# Side-chain changes in a minibinder against a Bursaphelenchus AD domain-containing protein

The binder covers a surface of this Bursaphelenchus AD domain-containing protein formed by several strands, their adjoining loops and a neighbouring helix. A strand of the 63-residue minibinder pairs with a target strand, while its helices lie alongside. All structures and binding outcomes described here are computational estimates, and none has been measured.

Target sequence: MDINTADIHDLYQLQDQPVRVEVHKATNGQDVYGNVYTVDPDTRNLVVAQFTEAEKESPSSLTLIPAYSIKSVHKLSKNVQISTVSHGSEDLIEKIDDMLNKTGEVSSQVIEERKQKLIDHMKSTKVPFEEVEGGLKVGAVVIEPPYTKDNLVSENMVAIARIQKLLAVVLV

Starting binder: SLKEAMRRVYELVESGVIKIAPNKDGEPVSDEEAMELIYMVFDPLGNEELKEAVEYYIEENFN

Backbone model:
């Protein structure tokens, strides 16, 4: 399908479909494989959701493709098994919404790195802390995952401000 | 806040959750074009805060 000349009804039919997108200057010489999340009917710009082999229920990323970079879009049959594609995916908009909100919480690797940096800093500066079920307790304040300056929890707002200042160097 | 919303947008790009294909010459798209493409991500979701943040950024930086 030439996406730049396709009738708007044909563009709408791409929604959720597993596709191979052939691009003019492919990254590493590879086409883009995934499920169509959205296409702008005016600009014909395309957004493709991509999955991993480990998780086919929720996409892991989105690839945004300018219309002028697209050579063609090919629908994939169910017997074509590609790691970034999820056959039978439904409610893709809802899954994308969930993915984007969870990414605001960052990956578990990043969360663990932040936690360890906080621990190392508090040990080196002799700030008393305790690991608790909900995060890191520092005085009257609990620092919860994903361990940013916005994740300090306490009934005492003065304590929050003090801990933010105390840990400012290491809080993101 | 719009500042906080734009920080989330940058984090999505930095983490690789949002990827932008090269232009037809194999070069990165312009910052303005990148933001216009990113707007498309949030339009179907009805996320008014992120949409408004991206719109405001475009208006302030590319007009």
């Amino acid at each position: 399908m030439d996406i730049n000349t396709a009738d708007i009804h044909d563009l709408y039919q791409l929604q959720d479909q597993p596709v191979r997108v052939e691009v003019h200057k492919a990254t590493n010489g590879q086409d883009v494989y995934g499920n169509v999340y959205t296409v702008d009917p005016d600009t014909r710009n395309l957004v493709v959701a991509q999955f991993t082999e480990a998780e086919k229920e929720s996409p892991s990323s989105l690839t945004l493709i300018p219309a002028y970079s697209i050579k063609s879009v090919h629908k994939l049959s169910k017997n074509v098994q590609i790691s970034t594609v999820s056959h039978g995916s439904e409610d893709l908009i809802e899954k994308i919404d969930d993915m984007l909100n969870k990414t605001g919480e960052v990956s578990s690797q990043v969360i663990e790195e932040r936690k360890q940096k906080l621990i190392d800093h508090m040990k080196s500066t002799k700030v008393p802390f305790e690991e608790v079920e909900g995060g890191l307790k520092v005085g009257a304040v609990v620092i919860e995952p994903p361990y940013t300056k916005d994740n300090l929890v306490s009934e005492n707002m003065v304590a929050i401000a003090r801990i933010q200042k105390l840990l400012a160097v290491v809080l993101v | 806040s719009l500042k906080e919303a734009m920080r989330r947008v940058y984090e999505l790009v930095e983490s690789g959750v949002i990827k932008i294909a090269p232009n037809k010459d194999g070069e990165p798209v312009s910052d303005e074009e990148a933001m216009e493409l990113i707007y498309m991500v949030f339009d179907p979701l009805g996320n008014e805060e992120l949409k408004e943040a991206v719109e405001y950024y475009i208006e302030e930086n590319f007009n």

Changes are always to the binder. Each design is made from, and compared with, the baseline: the best design so far, initially the starting binder.

## 1. V29F, L37M and L45S

Given V29F, L37M and L45S, predicted binding drops sharply. No reliable pose emerges. In the baseline, binder L45 rests against target I93 and D97, binder L37 meets target N45, L64 and P66, and binder V29 only grazes the surface. Small, polar serine may give up useful nonpolar contact, but the three effects cannot be separated.

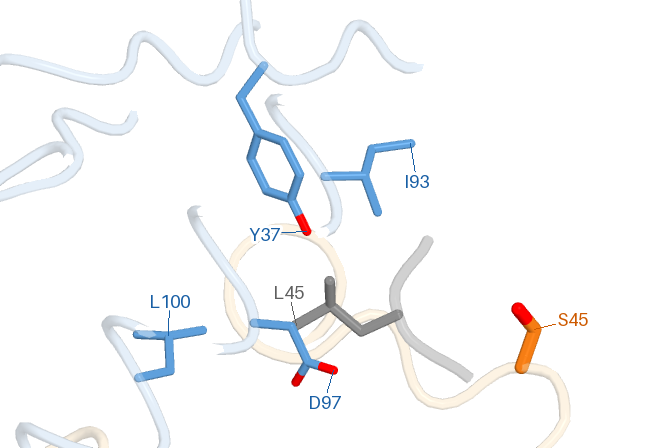
L45S near target Y37, I93, D97 and L100, overlaid on the earlier pose, with the old side chain gray, the new one orange and target residues blue. Only one of the repeated predictions is pictured each time, with dashes for its possible hydrogen bonds; only those that persist from model to model count as bonds in the text.

## 2. V17A, G26Q and F42A

For this binder, V17A, G26Q and F42A are predicted to hinder binding severely. The variant cannot be placed with confidence. Binder V17 and F42 normally cover M99, T103 and L100 on the target helix, and alanines would plausibly leave this patch underfilled. Replacing the peripheral binder G26 could also restrict its loop.

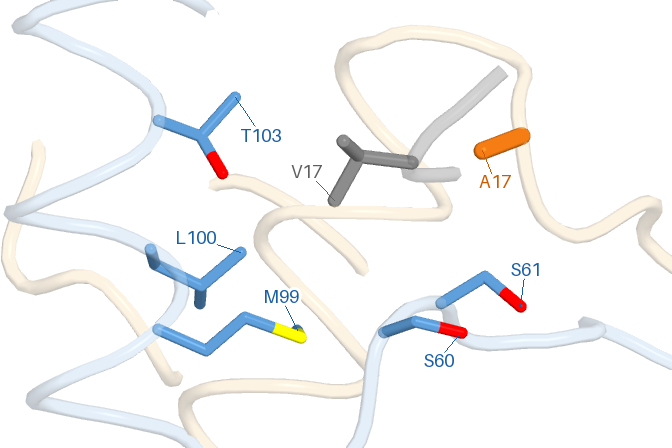
V17A, overlaid on the earlier pose, near target S60, S61, M99, L100 and T103.

## 3. N23Q, L37W and V41I

Against the baseline, N23Q with L37W and V41I is computed to be far weaker. Its position on the target is uncertain. In the baseline, binder N23 touches target Y68, while binder L37 and V41 both contact target L64. Every replacement is larger, so crowding is a possible cause.

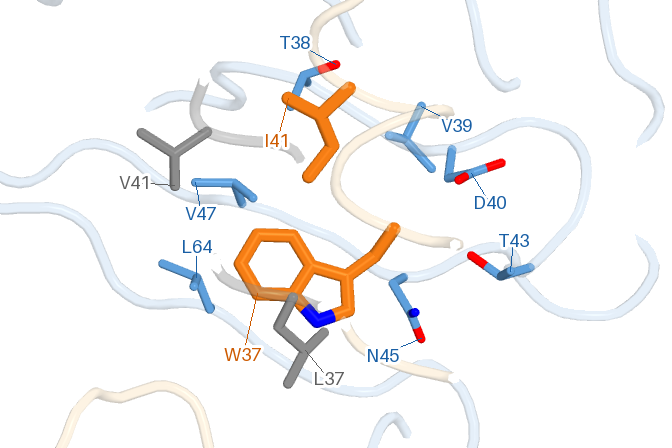
V41I and L37W, overlaid on the earlier pose, near target V39, N45, V47 and L64.

## 4. V17A, A21G and F42W

The V17A, A21G and F42W variant is heavily impaired in modelled binding. Binder A17 and G21 keep their backbone hydrogen bonds to target L62 and L64, but lose the packing against target M99, T103 and I65. Binder W42 still reaches target L100. Backbone pairing thus appears insufficient, although no single change can be blamed.

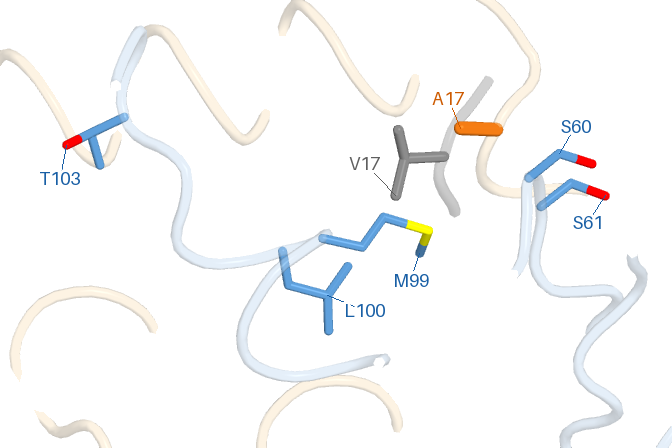
V17A near target S60, S61, M99, L100 and T103.

## 5. L12A, I18P and I20Q

With L12A, I18P and I20Q, binding is expected to fall steeply. No dependable complex is obtained. Baseline L12 covers target L100 and T103, and the binder's strand residues I18 and I20 lie against target L64. All three lose hydrophobic bulk, and proline, which lacks a backbone NH, may also distort the strand.

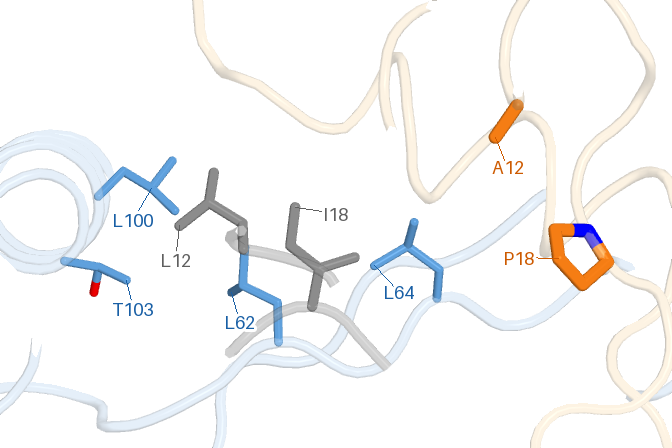
I18P and L12A, overlaid on the earlier pose, near target L62, L64, L100 and T103.

## 6. L12Y

L12Y is predicted to help binding. In the binder's first helix, tyrosine keeps leucine's contacts with target L100 and T103 and adds a hydrogen bond to the backbone of L100. The gain probably comes from pairing a ring that covers nonpolar surface with a hydroxyl that reaches a polar partner. This design becomes the baseline.

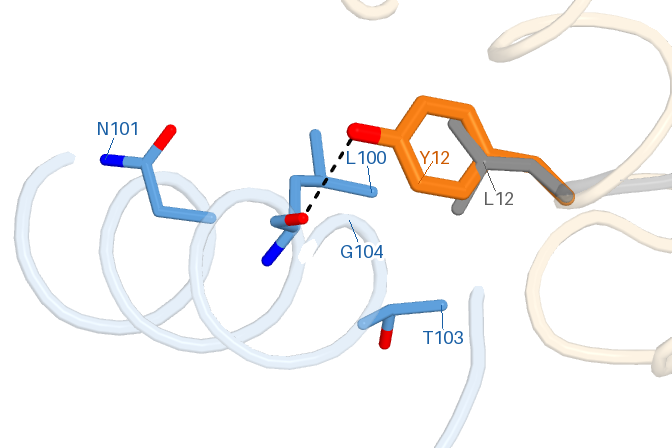
L12Y near target L100, N101, T103 and G104.

## 7. I18D

Relative to the baseline, I18D is much weaker in predicted binding. This change alone leaves the binder without a credible pose. Isoleucine favors strands and lies against target L64, whereas aspartate is a poor strand former and is costly to bury beside a leucine. Position 18 therefore seems to need a hydrophobic side chain.

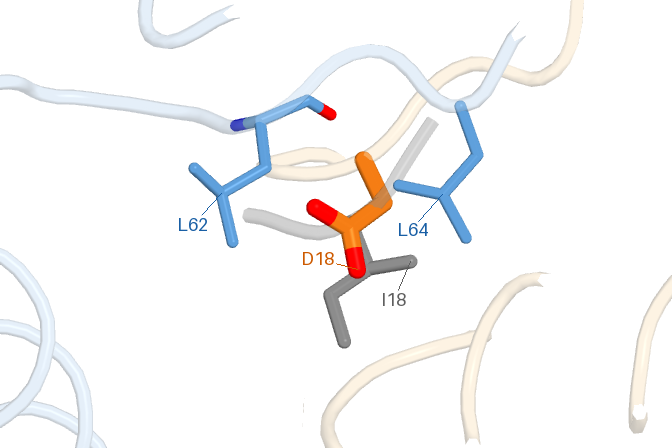
I18D, overlaid on the earlier pose, near target L62 and L64.

## 8. A21Q

The A21Q variant is essentially unchanged in computed binding. Just beyond the binder's strand, glutamine preserves alanine's backbone bond to target L64 and contact with I65. It also reaches target V23 and hydrogen-bonds to the backbone of K25. The cost of ordering a flexible side chain may offset these additions, and the change is not kept.

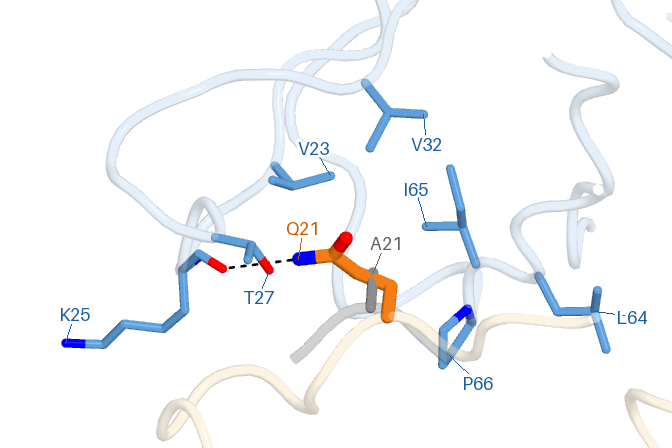
A21Q near target V23, K25, V32, L64 and I65.

## 9. M40H

Given M40H, predicted binding stays level. Methionine, in the binder's second helix, spreads across target V39, D40, N45, L46 and V47. Histidine touches only target D40 but hydrogen-bonds to it, and binder I38 now settles against target L64. These gains may balance the lost packing. The baseline retains methionine.

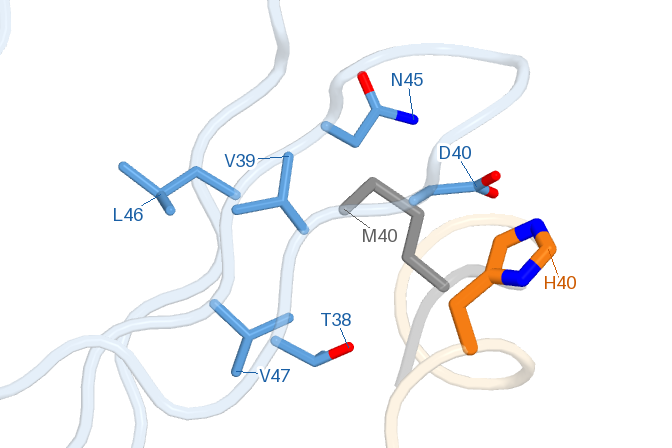
M40H near target V39, D40, N45, L46 and V47.

## 10. P22I, K24R and L37I

Together, P22I, K24R and L37I are expected to hinder binding greatly. Binder R24 still meets target Y68, and binder I37 keeps leucine's partners. Binder I22, however, loses the backbone hydrogen bond that proline makes to target S69. Proline may hold this loop in shape, although isoleucine's lower helix propensity at position 37 could also matter.

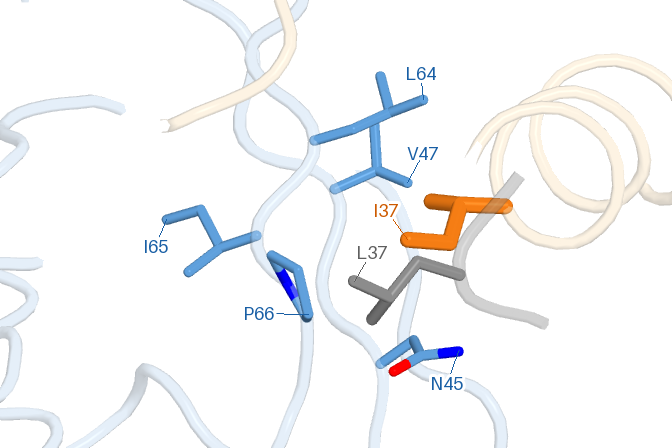
L37I near target N45, V47, L64, I65 and P66.

## 11. G16A, E33D and L37F

Compared with the baseline, G16A with E33D and L37F is modelled as far weaker. Binder E33 packs and hydrogen-bonds with target Y68, and the shorter aspartate does neither. Binder F37 retains leucine's contacts and A16, like glycine, only brushes target S61, but binder I18 loses touch with target L64. Either loss could contribute.

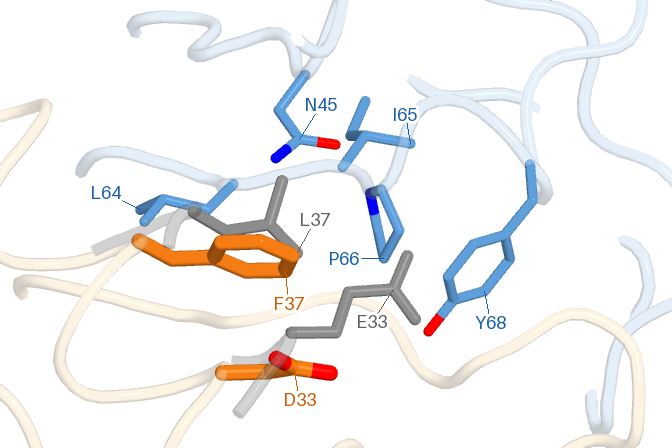
L37F and E33D near target N45, L64, I65, P66 and Y68.

## 12. A21S

With A21S, the binder's expected affinity is about unchanged. Serine reproduces alanine's backbone bond to target L64 and its contact with I65. The added hydroxyl finds no partner on the target, consistent with a neutral exchange. Alanine stays in the baseline.

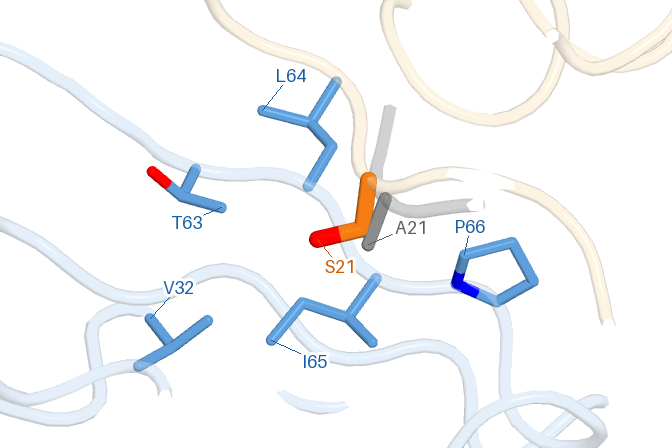
A21S near target V32, T63, L64, I65 and P66.

## 13. A21M

Predicted binding holds level given A21M. Methionine maintains the contacts with target L64 and I65 and extends to target V23, while neighbouring binder P22 loses its hydrogen bond to target S69. That bond therefore seems dispensable here, and its loss alone may not explain design 10. The change is not carried forward.

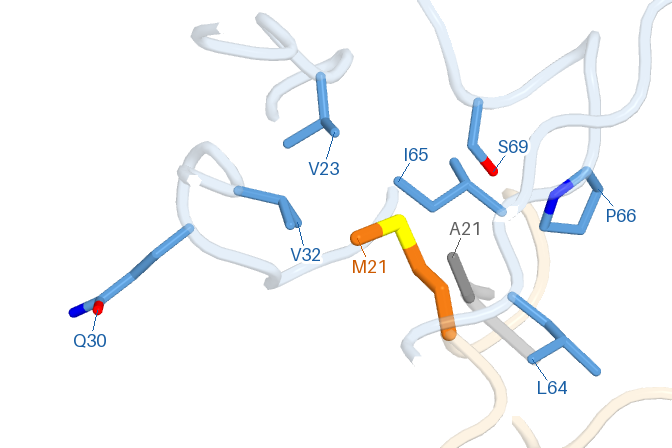
A21M near target V23, V32, L64, I65 and S69.

## 14. M40E

M40E is computed to be binding-neutral. Glutamate gives up methionine's contacts with target V39, L46 and V47 and brings a negative charge close to target D40. In apparent compensation, it hydrogen-bonds to target T43 and N45, and binder V41 picks up target V47. The baseline stands.

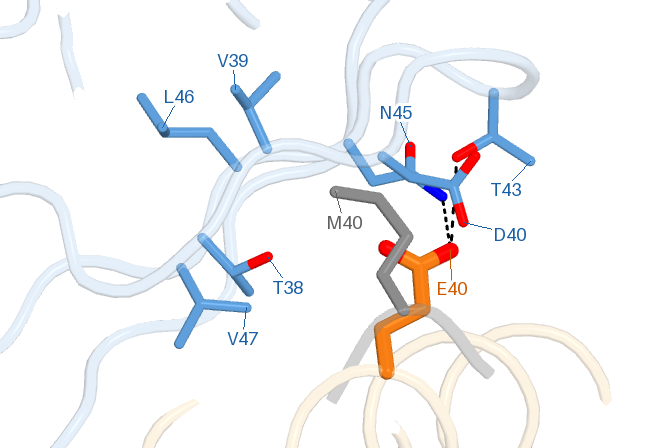
M40E near target V39, D40, T43, N45, L46 and V47.

## 15. E11S, Y12L and E36Y

Against the baseline, E11S with Y12L and E36Y is roughly equivalent in predicted binding. Restoring leucine removes the hydrogen bond to target L100, though it packs against L100 and G104. Binder S11, unlike glutamate, bonds to the backbone of target G104, and binder K19 gains a salt bridge with target E144, which together may make up for the tyrosine. Binder position 36 has no persistent target contact before or after. None of these changes is kept.

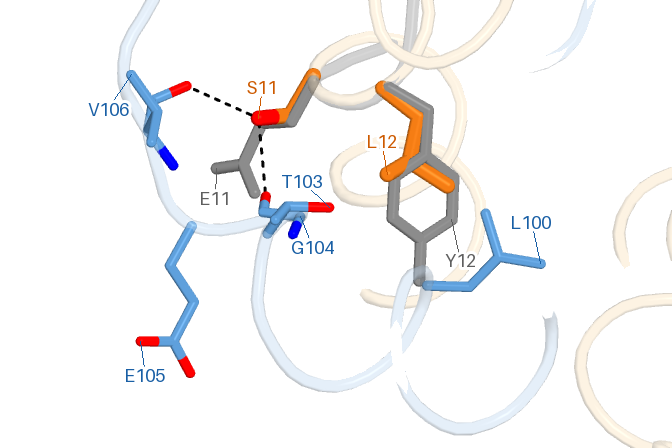
Y12L and E11S near target L100, T103, G104, E105 and V106, with the old binder overlaid on the new pose.

## 16. A21Q, E36K and I38Y

The A21Q, E36K and I38Y variant is improved in predicted binding. Binder Y38 packs against target L64, which isoleucine only skims. Binder Q21 keeps alanine's contacts, adds target V32 and hydrogen-bonds to the backbone of target Q30, while binder K36 makes no lasting contact. Elsewhere, binder K19 bonds to target Q50 and binder P22 meets target G29, but binder L37 loses target P66.

Since A21Q alone is neutral, the gain probably involves the other changes or their combination. Fuller coverage of target L64 is a plausible but unisolated cause. All three changes are kept.

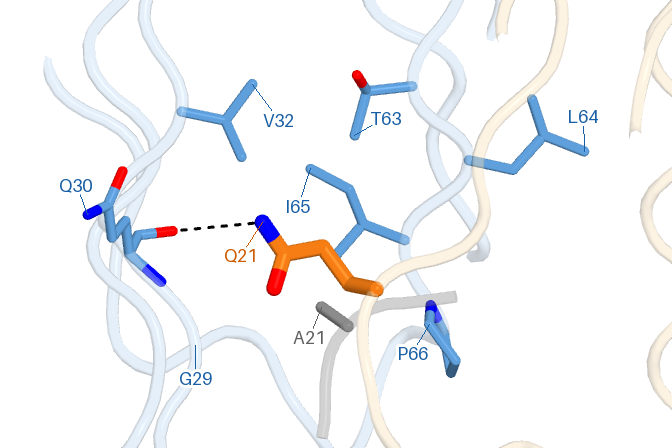
A21Q near target G29, Q30, V32, L64 and I65.

## The resulting binder

Design 16 is the best overall. It carries L12Y, A21Q, E36K and I38Y, has a confidently modelled interface, and is predicted to bind better than the starting binder.

Final binder: SLKEAMRRVYEYVESGVIKIQPNKDGEPVSDEEAMKLYYMVFDPLGNEELKEAVEYYIEENFN

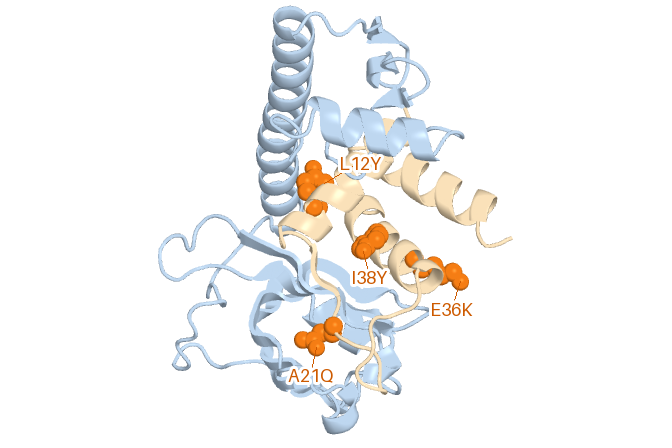
The whole final complex, with the target pale blue, the binder pale orange and side chains that differ from the start as orange spheres.

## What the predictions favor at this target

The predictions favor backbone pairing of binder positions 17, 19 and 21 with target L62 and L64, surrounded by hydrophobic side chains. Binder I18, I20, L37, Y38 and V41 all converge on target L64. Along the target helix, binder F42 and L45 supply nonpolar bulk, and tyrosine at position 12 adds a hydrogen bond, giving the only predicted gain traced to a single change. Binder E33, N23 and K24 engage target Y68.

There is more freedom at binder position 21, which accepts alanine, serine, glutamine or methionine, and at position 40, where histidine or glutamate can stand in for methionine.

The clearest thing to avoid is aspartate at binder position 18, and probably other charged or strand-disrupting residues there. Shrinking binder L12, V17, F42 or L45, shortening E33, and replacing P22 or L37 also accompany large predicted losses, but only in combinations, so these cautions are less certain.